Q: The target is a phosphopantetheine-binding protein from Burkholderiaceae.

Target sequence: MKAAIRTILSEVARLDVPVESLDDQADLYAAGLSSLATVHVMLAMENTLGIEIPDRLLTRQLFRSISSLAAAAEQIKQEQEAA

Starting minibinder: SEDAEQALEVIEKYFGGNKMAYFTAAIRFAYKVVDNGPDDPETRRFVLDLLLEVLSVAEELGADMDDVWDTIRREATSPAFRAVWAEVVAEVVS

Backbone model:
Amino acid sequence: MKAAIRTILSEVARLDVPVESLDDQADLYAAGLSSLATVHVMLAMENTLGIEIPDRLLTRQLFRSISSLAAAAEQIKQEQEAA
Amino acid sequence: SEDAEQALEVIEKYFGGNKMAYFTAAIRFAYKVVDNGPDDPETRRFVLDLLLEVLSVAEELGADMDDVWDTIRREATSPAFRAVWAEVVAEVVS
């Protein structure tokens, strides 16, 4: 999951640093993630991972790190399969 | 601008060139962030910046600005979102 998130970020996030240089817990906003880029990351995650992010998870905190995005994506996939 | 170039790529890739579908999705995302988040300065700043960026990109890409404003107005259903919206209007007018 984290590898897929890193690929998405490299394609759409337009960070100030290479995604490869970031730890899983690094603050993406500090790395240059803009407010608009969060929309682009959300759309890329939904289309690439085949998930629909529930409204309750759409927060500023969701986009804080690679770990937060990956954890949310795993949880969403598990919930979609259990349903 | 860089923002507009990236937005255009996203519009083509995920919306088949439908600019208004993209702007609607971005505006709905902004509303949901306000609705889910705490009413604090950090969240309001994030959404303010997001809406200002959406408006800037929409204008640069030649979108129907009346439709864009109408879309935002439709989402302005909560007091928290209206407060951020009032700040957006003030920034654009000034």
């Amino acid at each position: 999951m984290k590898a897929a998130i890193r690929t998405i970020l490299s394609e759409v996030a337009r960070l100030d640093v290479p995604v490869e240089s970031l730890d899983d817990q690094a603050d993406l906003y500090a790395a240059g993630l803009s407010s608009l880029a969060t929309v682009h990351v959300m759309l890329a995650m939904e289309n690439t991972l085949g998930i629909e992010i529930p409204d309750r998870l759409l927060t500023r905190q969701l986009f804080r790190s690679i770990s937060s995005l990956a954890a949310a994506a795993e949880q969403i996939k598990q919930e979609q399969e259990a349903a | 601008s860089e923002d507009a170039e990236q937005a255009l790529e996203v519009i083509e890739k995920y919306f088949g060139g439908n600019k208004m579908a993209y702007f609607t999705a971005a505006i709905r995302f902004a509303y949901k962030v306000v609705d889910n988040g705490p009413d604090d300065p950090e969240t309001r700043r994030f959404v303010l910046d997001l809406l200002l960026e959406v408006l800037s990109v929409a204008e640069e890409l030649g979108a129907d600005m009346d439709d864009v404003w109408d879309t935002i107005r439709r989402e302005a259903t909560s007091p928290a979102f209206r407060a951020v919206w009032a700040e957006v209007v003030a920034e654009v007018v000034s």

A: The structures and binding outcomes discussed here are all computed predictions, not measurements.

Q: What does Gly37Asp do in a loop of the binder?

A: It is predicted to stabilize the complex and enters the working design. Glycine has no steady target contact, and aspartate only grazes target Thr59, but binder Val33 gains contact with target Leu58. A less flexible loop may help seat the neighbouring helix.

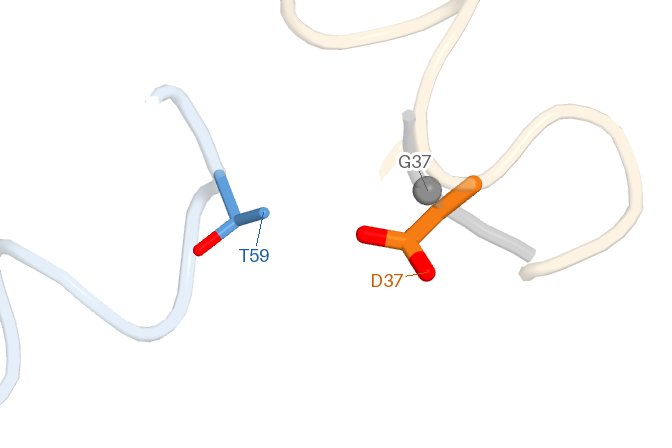
Gly37Asp beside target Thr59, with the old residue gray, the new one orange and the target blue. The close-ups each come from a single predicted structure, whose polar contacts are dashed; the text follows the consensus of the predictions, so the two can differ.

Q: And Gln6Arg, in binder helix 1?

A: It scores level with the working design, so Gln6 stays. Glutamine lies against target Arg14 and His40, while arginine keeps only Arg14, suggesting that this His40 contact is dispensable.

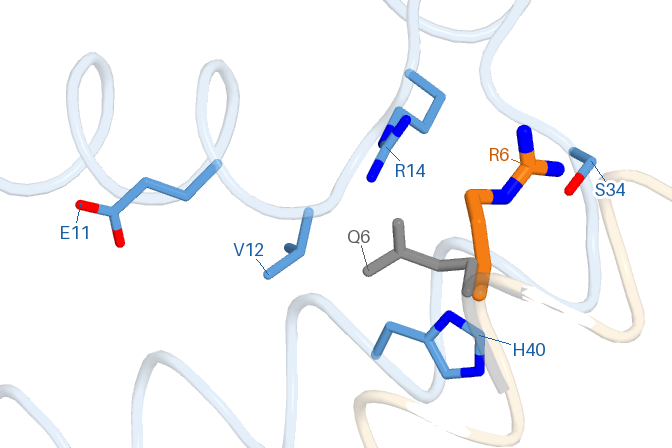
Gln6Arg with target Val12, Arg14 and His40.

Q: What about removing a side chain from helix 3 with Glu53Gly?

A: Expected affinity hardly moves, and Glu53 is kept. Glutamate rests on target Leu36 and hydrogen-bonds to its backbone, whereas glycine scarcely reaches it. Binder Asp3 picks up contact with Leu36, perhaps compensating.

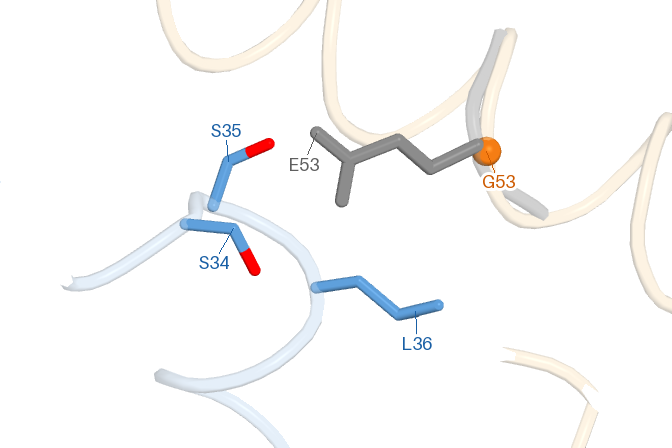
Glu53Gly with target Ser34, Ser35 and Leu36.

Q: How do Asp3Met and Val93Asn fare together?

A: The pair is expected to enhance affinity, and both are carried forward. In helix 1, Asp3 has no steady partner, while methionine meets target Leu36, a good hydrophobic match. Position 93, in helix 5, has no lasting target contact either way. Binder Glu9 also gains a salt bridge to target Arg14, and Glu53 gains hydrogen bonds to target Ser34 and Ser35. Neither substitution can be credited alone.

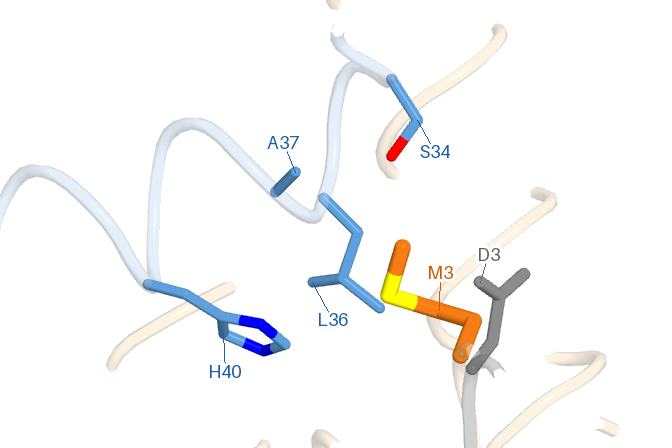
Asp3Met with target Ser34, Leu36, Ala37 and His40.

Q: What happens with Ala7Leu in helix 1?

A: The calculation disfavors it, so Ala7 remains. Alanine just brushes target His40. Leucine presses against it, while binder Gln6 loses its packing with target Val12 and His40, and Glu9 loses its salt bridge. The larger side chain may crowd this patch.

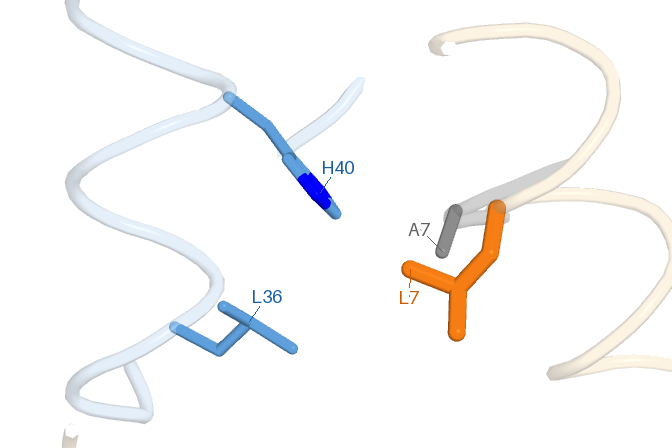
Ala7Leu with target Leu36 and His40.

Q: And Phe46Leu in helix 3?

A: By the model, binding is about as likely, and Phe46 stays. The ring touches target Tyr29, Ser35, Thr38 and Arg60. Leucine retains Ser35 and Arg60, and binder Leu50 now reaches target Val39, so a smaller hydrophobic residue seems adequate.

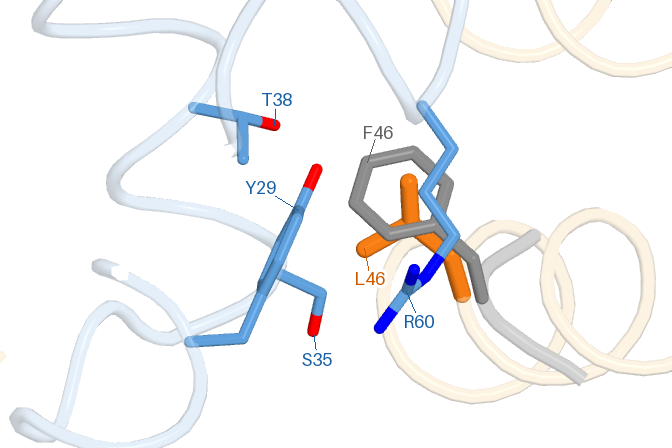
Phe46Leu with target Tyr29, Ser35, Thr38 and Arg60.

Q: How does Val33Tyr, in helix 2, compare?

A: It is predicted to destabilize the complex and is dropped. Tyrosine keeps valine's contacts with target Leu58 and Thr59 and adds Arg60, including a hydrogen bond to its backbone. However, binder Ala26 loses target Val39, and binder Phe46 loses Arg60. The bulky ring may make its contacts at its neighbours' expense.

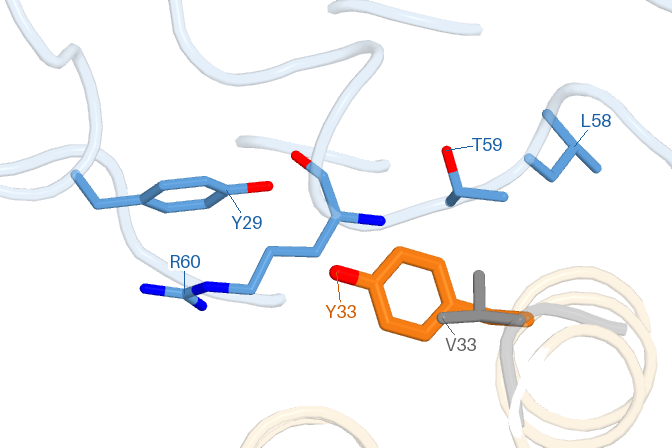
Val33Tyr with target Tyr29, Leu58, Thr59 and Arg60.

Q: What of Ala26Leu, on the same helix?

A: The calculation has no clear preference, leaving Ala26 in place. Alanine touches target Val39, and leucine adds Leu36. That hydrophobic gain may be offset by binder Gln6 losing its packing with target Val12 and His40.

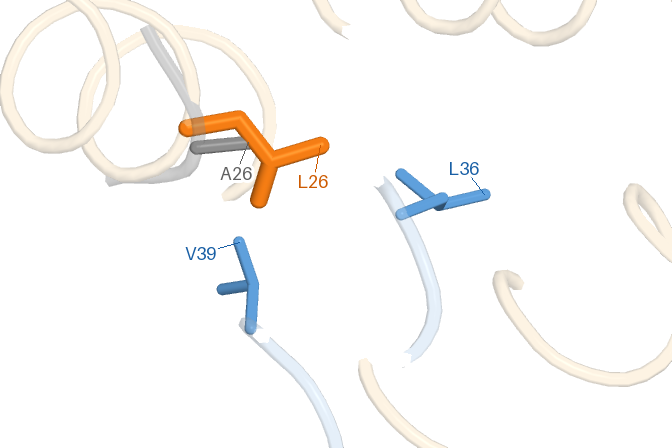
Ala26Leu with target Leu36 and Val39.

Q: Suppose the loop reverts, with Asp37Gly?

A: That scores below the working design, so Asp37 stays. Both residues merely skim target Thr59, but with glycine, binder Val33 loses target Leu58 and binder Asn36 loses its hydrogen bond to the Leu58 backbone. This fits an indirect, supporting role for aspartate.

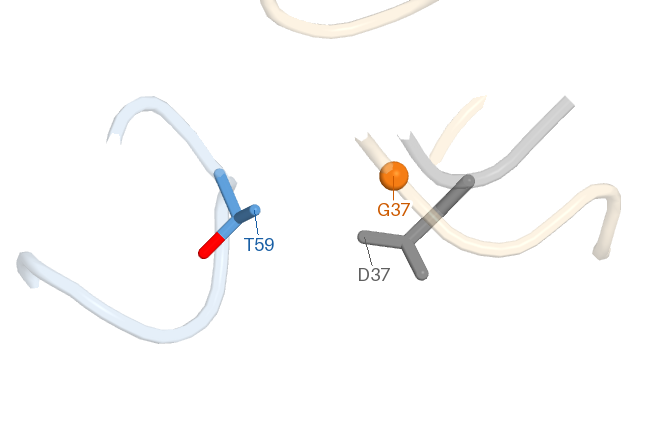
Asp37Gly beside target Thr59.

Q: What about combining Tyr14Trp with Val33Tyr?

A: This design is less likely to bind, by the model, and neither substitution is kept. In helix 1, Tyr14 lies against target Leu43 and Asn47, and tryptophan adds Ala44. Tyr33 hydrogen-bonds to target Tyr29 and the Arg60 backbone but gives up Leu58, and binder Ala26 and Phe46 again lose contacts. Tyr33 could account for the result, leaving tryptophan's own effect unknown.

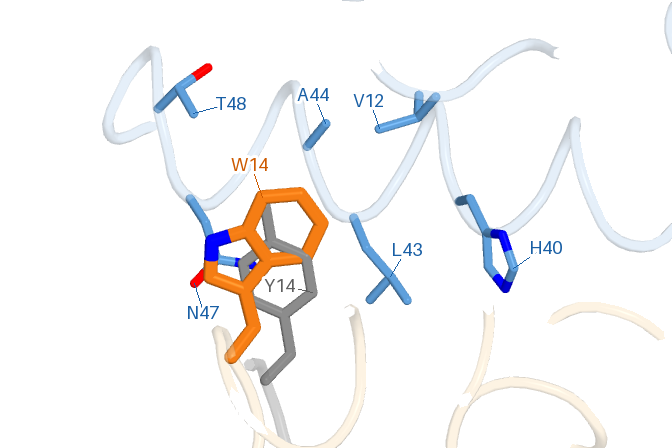
Tyr14Trp with target Leu43, Ala44 and Asn47.

Q: And reversing a charge in helix 3, with Glu42Arg?

A: Predicted stability is essentially unchanged, and Glu42 is retained. Its salt bridge to target Arg60 gives way to an arginine that touches Arg60 and sits near target Arg64. The contacts do not explain why these like charges are tolerated.

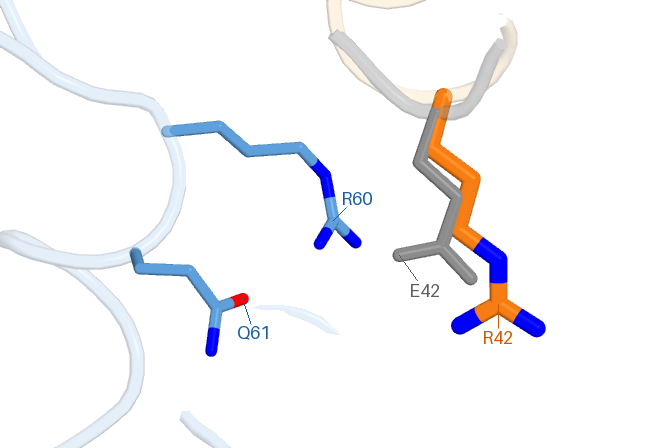
Glu42Arg with target Arg60 and Gln61.

Q: What does Tyr22Leu do in helix 2?

A: It scores about the same and is not adopted. Tyrosine leans on target His40 and hydrogen-bonds to it, while leucine makes only glancing contact with Val39, His40 and Leu43. That hydrogen bond appears not to be essential.

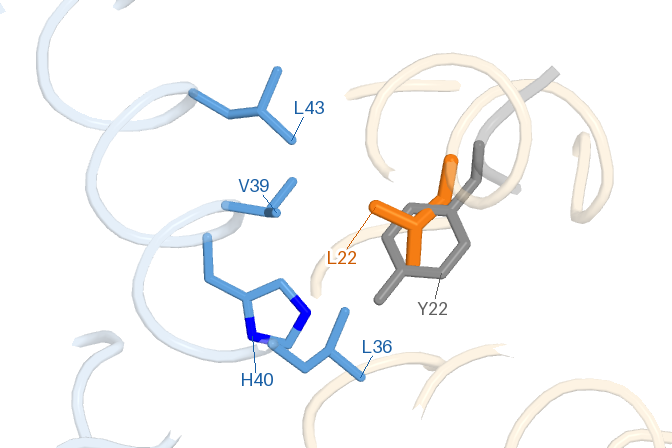
Tyr22Leu with target Val39, His40 and Leu43.

Q: How about Glu9Asp in helix 1?

A: Little change in affinity is expected, so Glu9 stays. The shorter aspartate loses the salt bridge to target Arg14, which suggests the bridge contributes little.

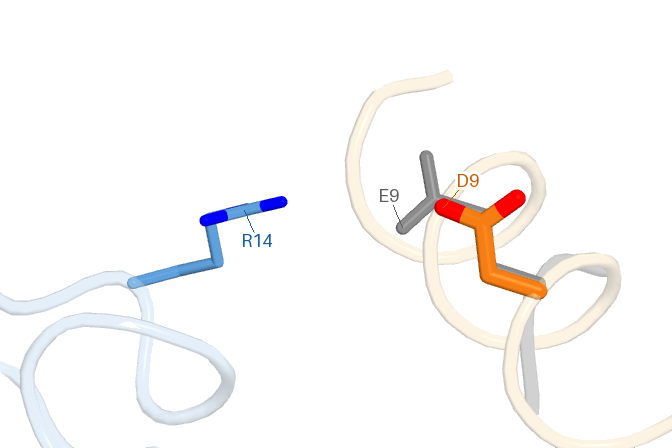
Glu9Asp beside target Arg14.

Q: And Lys32Ile in helix 2?

A: The model rates it about equally, and Lys32 remains. Both side chains sit against target Asp55 and Leu58, but only lysine forms a salt bridge with Asp55. Covering this surface may matter more than pairing charges.

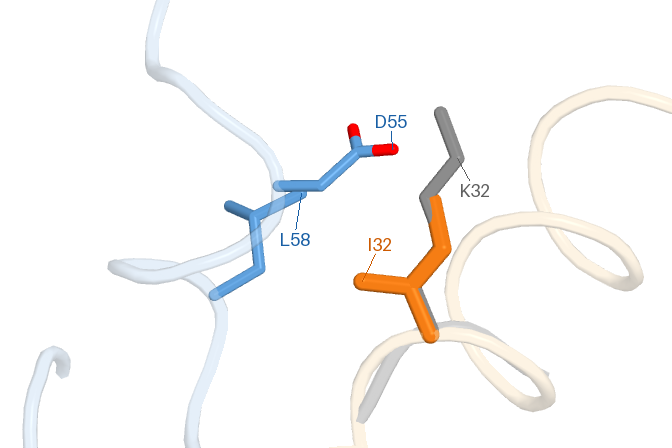
Lys32Ile with target Asp55 and Leu58.

Q: What comes of Leu50Met in helix 3?

A: It is neither favored nor disfavored by the calculation, so Leu50 is kept. Methionine adds target Val39 to leucine's contacts with Ser35 and Leu36. Meanwhile binder Val57 loses Leu36 and binder Gln6 loses packing with target Val12, possibly an even trade.

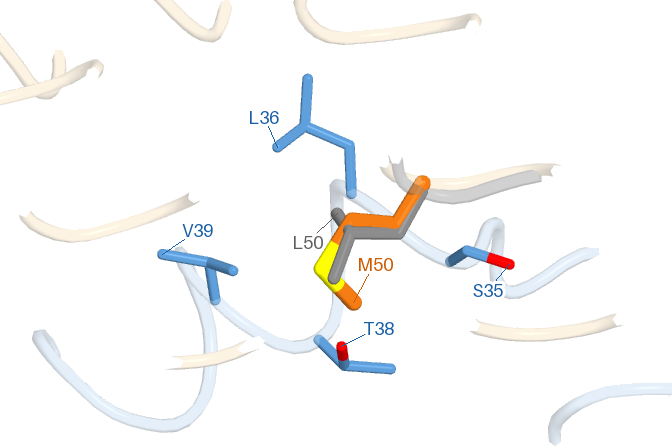
Leu50Met with target Ser35, Leu36 and Val39.

Q: What about Phe81Ala in helix 5?

A: It scores far above the working design and is carried forward. Neither residue has a steady target contact. Binder Leu50 gains target Val39, but that also happens in designs that score level or lower, so the contacts do not explain the gain. Removing the ring might let the binder's own helices settle differently.

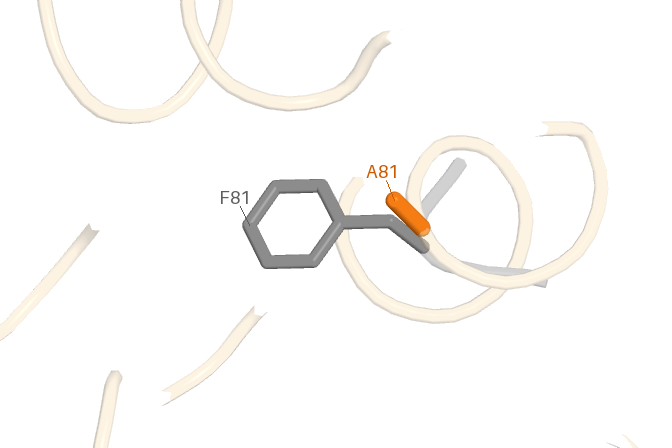
Phe81Ala, with no target residue close enough to be drawn.

Q: And Gln6Glu in helix 1?

A: Predicted affinity stays about where it is, and Gln6 is retained. Here glutamine touches target Val12 and His40, hydrogen-bonding to His40 and the Val12 backbone. Glutamate exchanges these for a salt bridge with target Arg14, apparently of similar value.

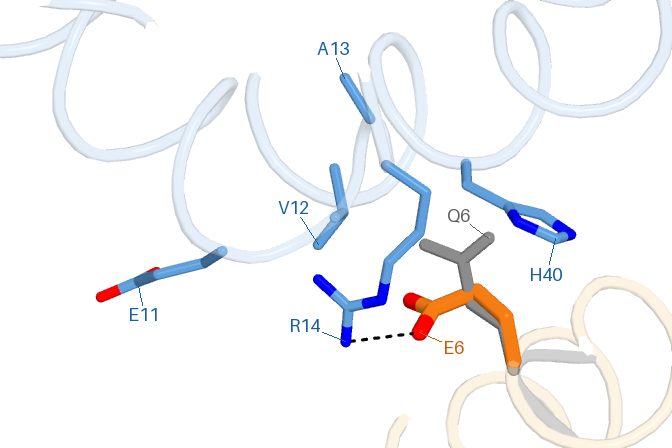
Gln6Glu with target Val12, Arg14 and His40.

Q: Which design ranks highest overall?

A: The one carrying Asp3Met, Gly37Asp, Phe81Ala and Val93Asn. It scores far above the start, and its interface is predicted with confidence.

Its sequence: SEMAEQALEVIEKYFGGNKMAYFTAAIRFAYKVVDNDPDDPETRRFVLDLLLEVLSVAEELGADMDDVWDTIRREATSPAARAVWAEVVAEVNS

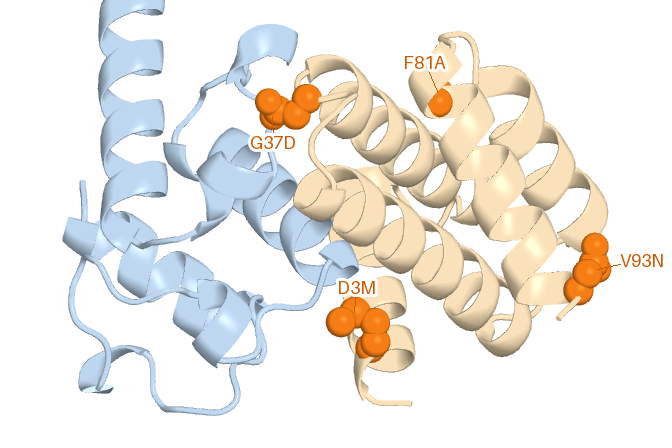
The whole final complex, with the target pale blue, the binder pale orange and side chains that differ from the start as orange spheres.

Q: What does this target want from a binder?

A: The predictions favor a hydrophobic face with polar edges. Binder Phe29, never varied here, nestles among target Thr38, Val39, Met42, Leu58 and Phe63. Binder Met3, Leu50 and Val57 cover target Leu36, Tyr14 and Phe15 cover target Leu43, and position 46 accepts phenylalanine or leucine against target Ser35 and Arg60.

Near target Leu58, the model prefers a compact valine at binder position 33 and aspartate over glycine at 37, with Asn36 hydrogen-bonding to the target backbone. Away from the interface, it strongly prefers alanine to phenylalanine at 81. Met3 and Asn93 are supported only as a pair.

The polar contacts of binder positions 6, 9, 22, 32, 42 and 53 can each be changed singly at little predicted cost. The choices to avoid are leucine at 7 and tyrosine at 33, where added bulk makes new contacts while neighbouring ones are lost.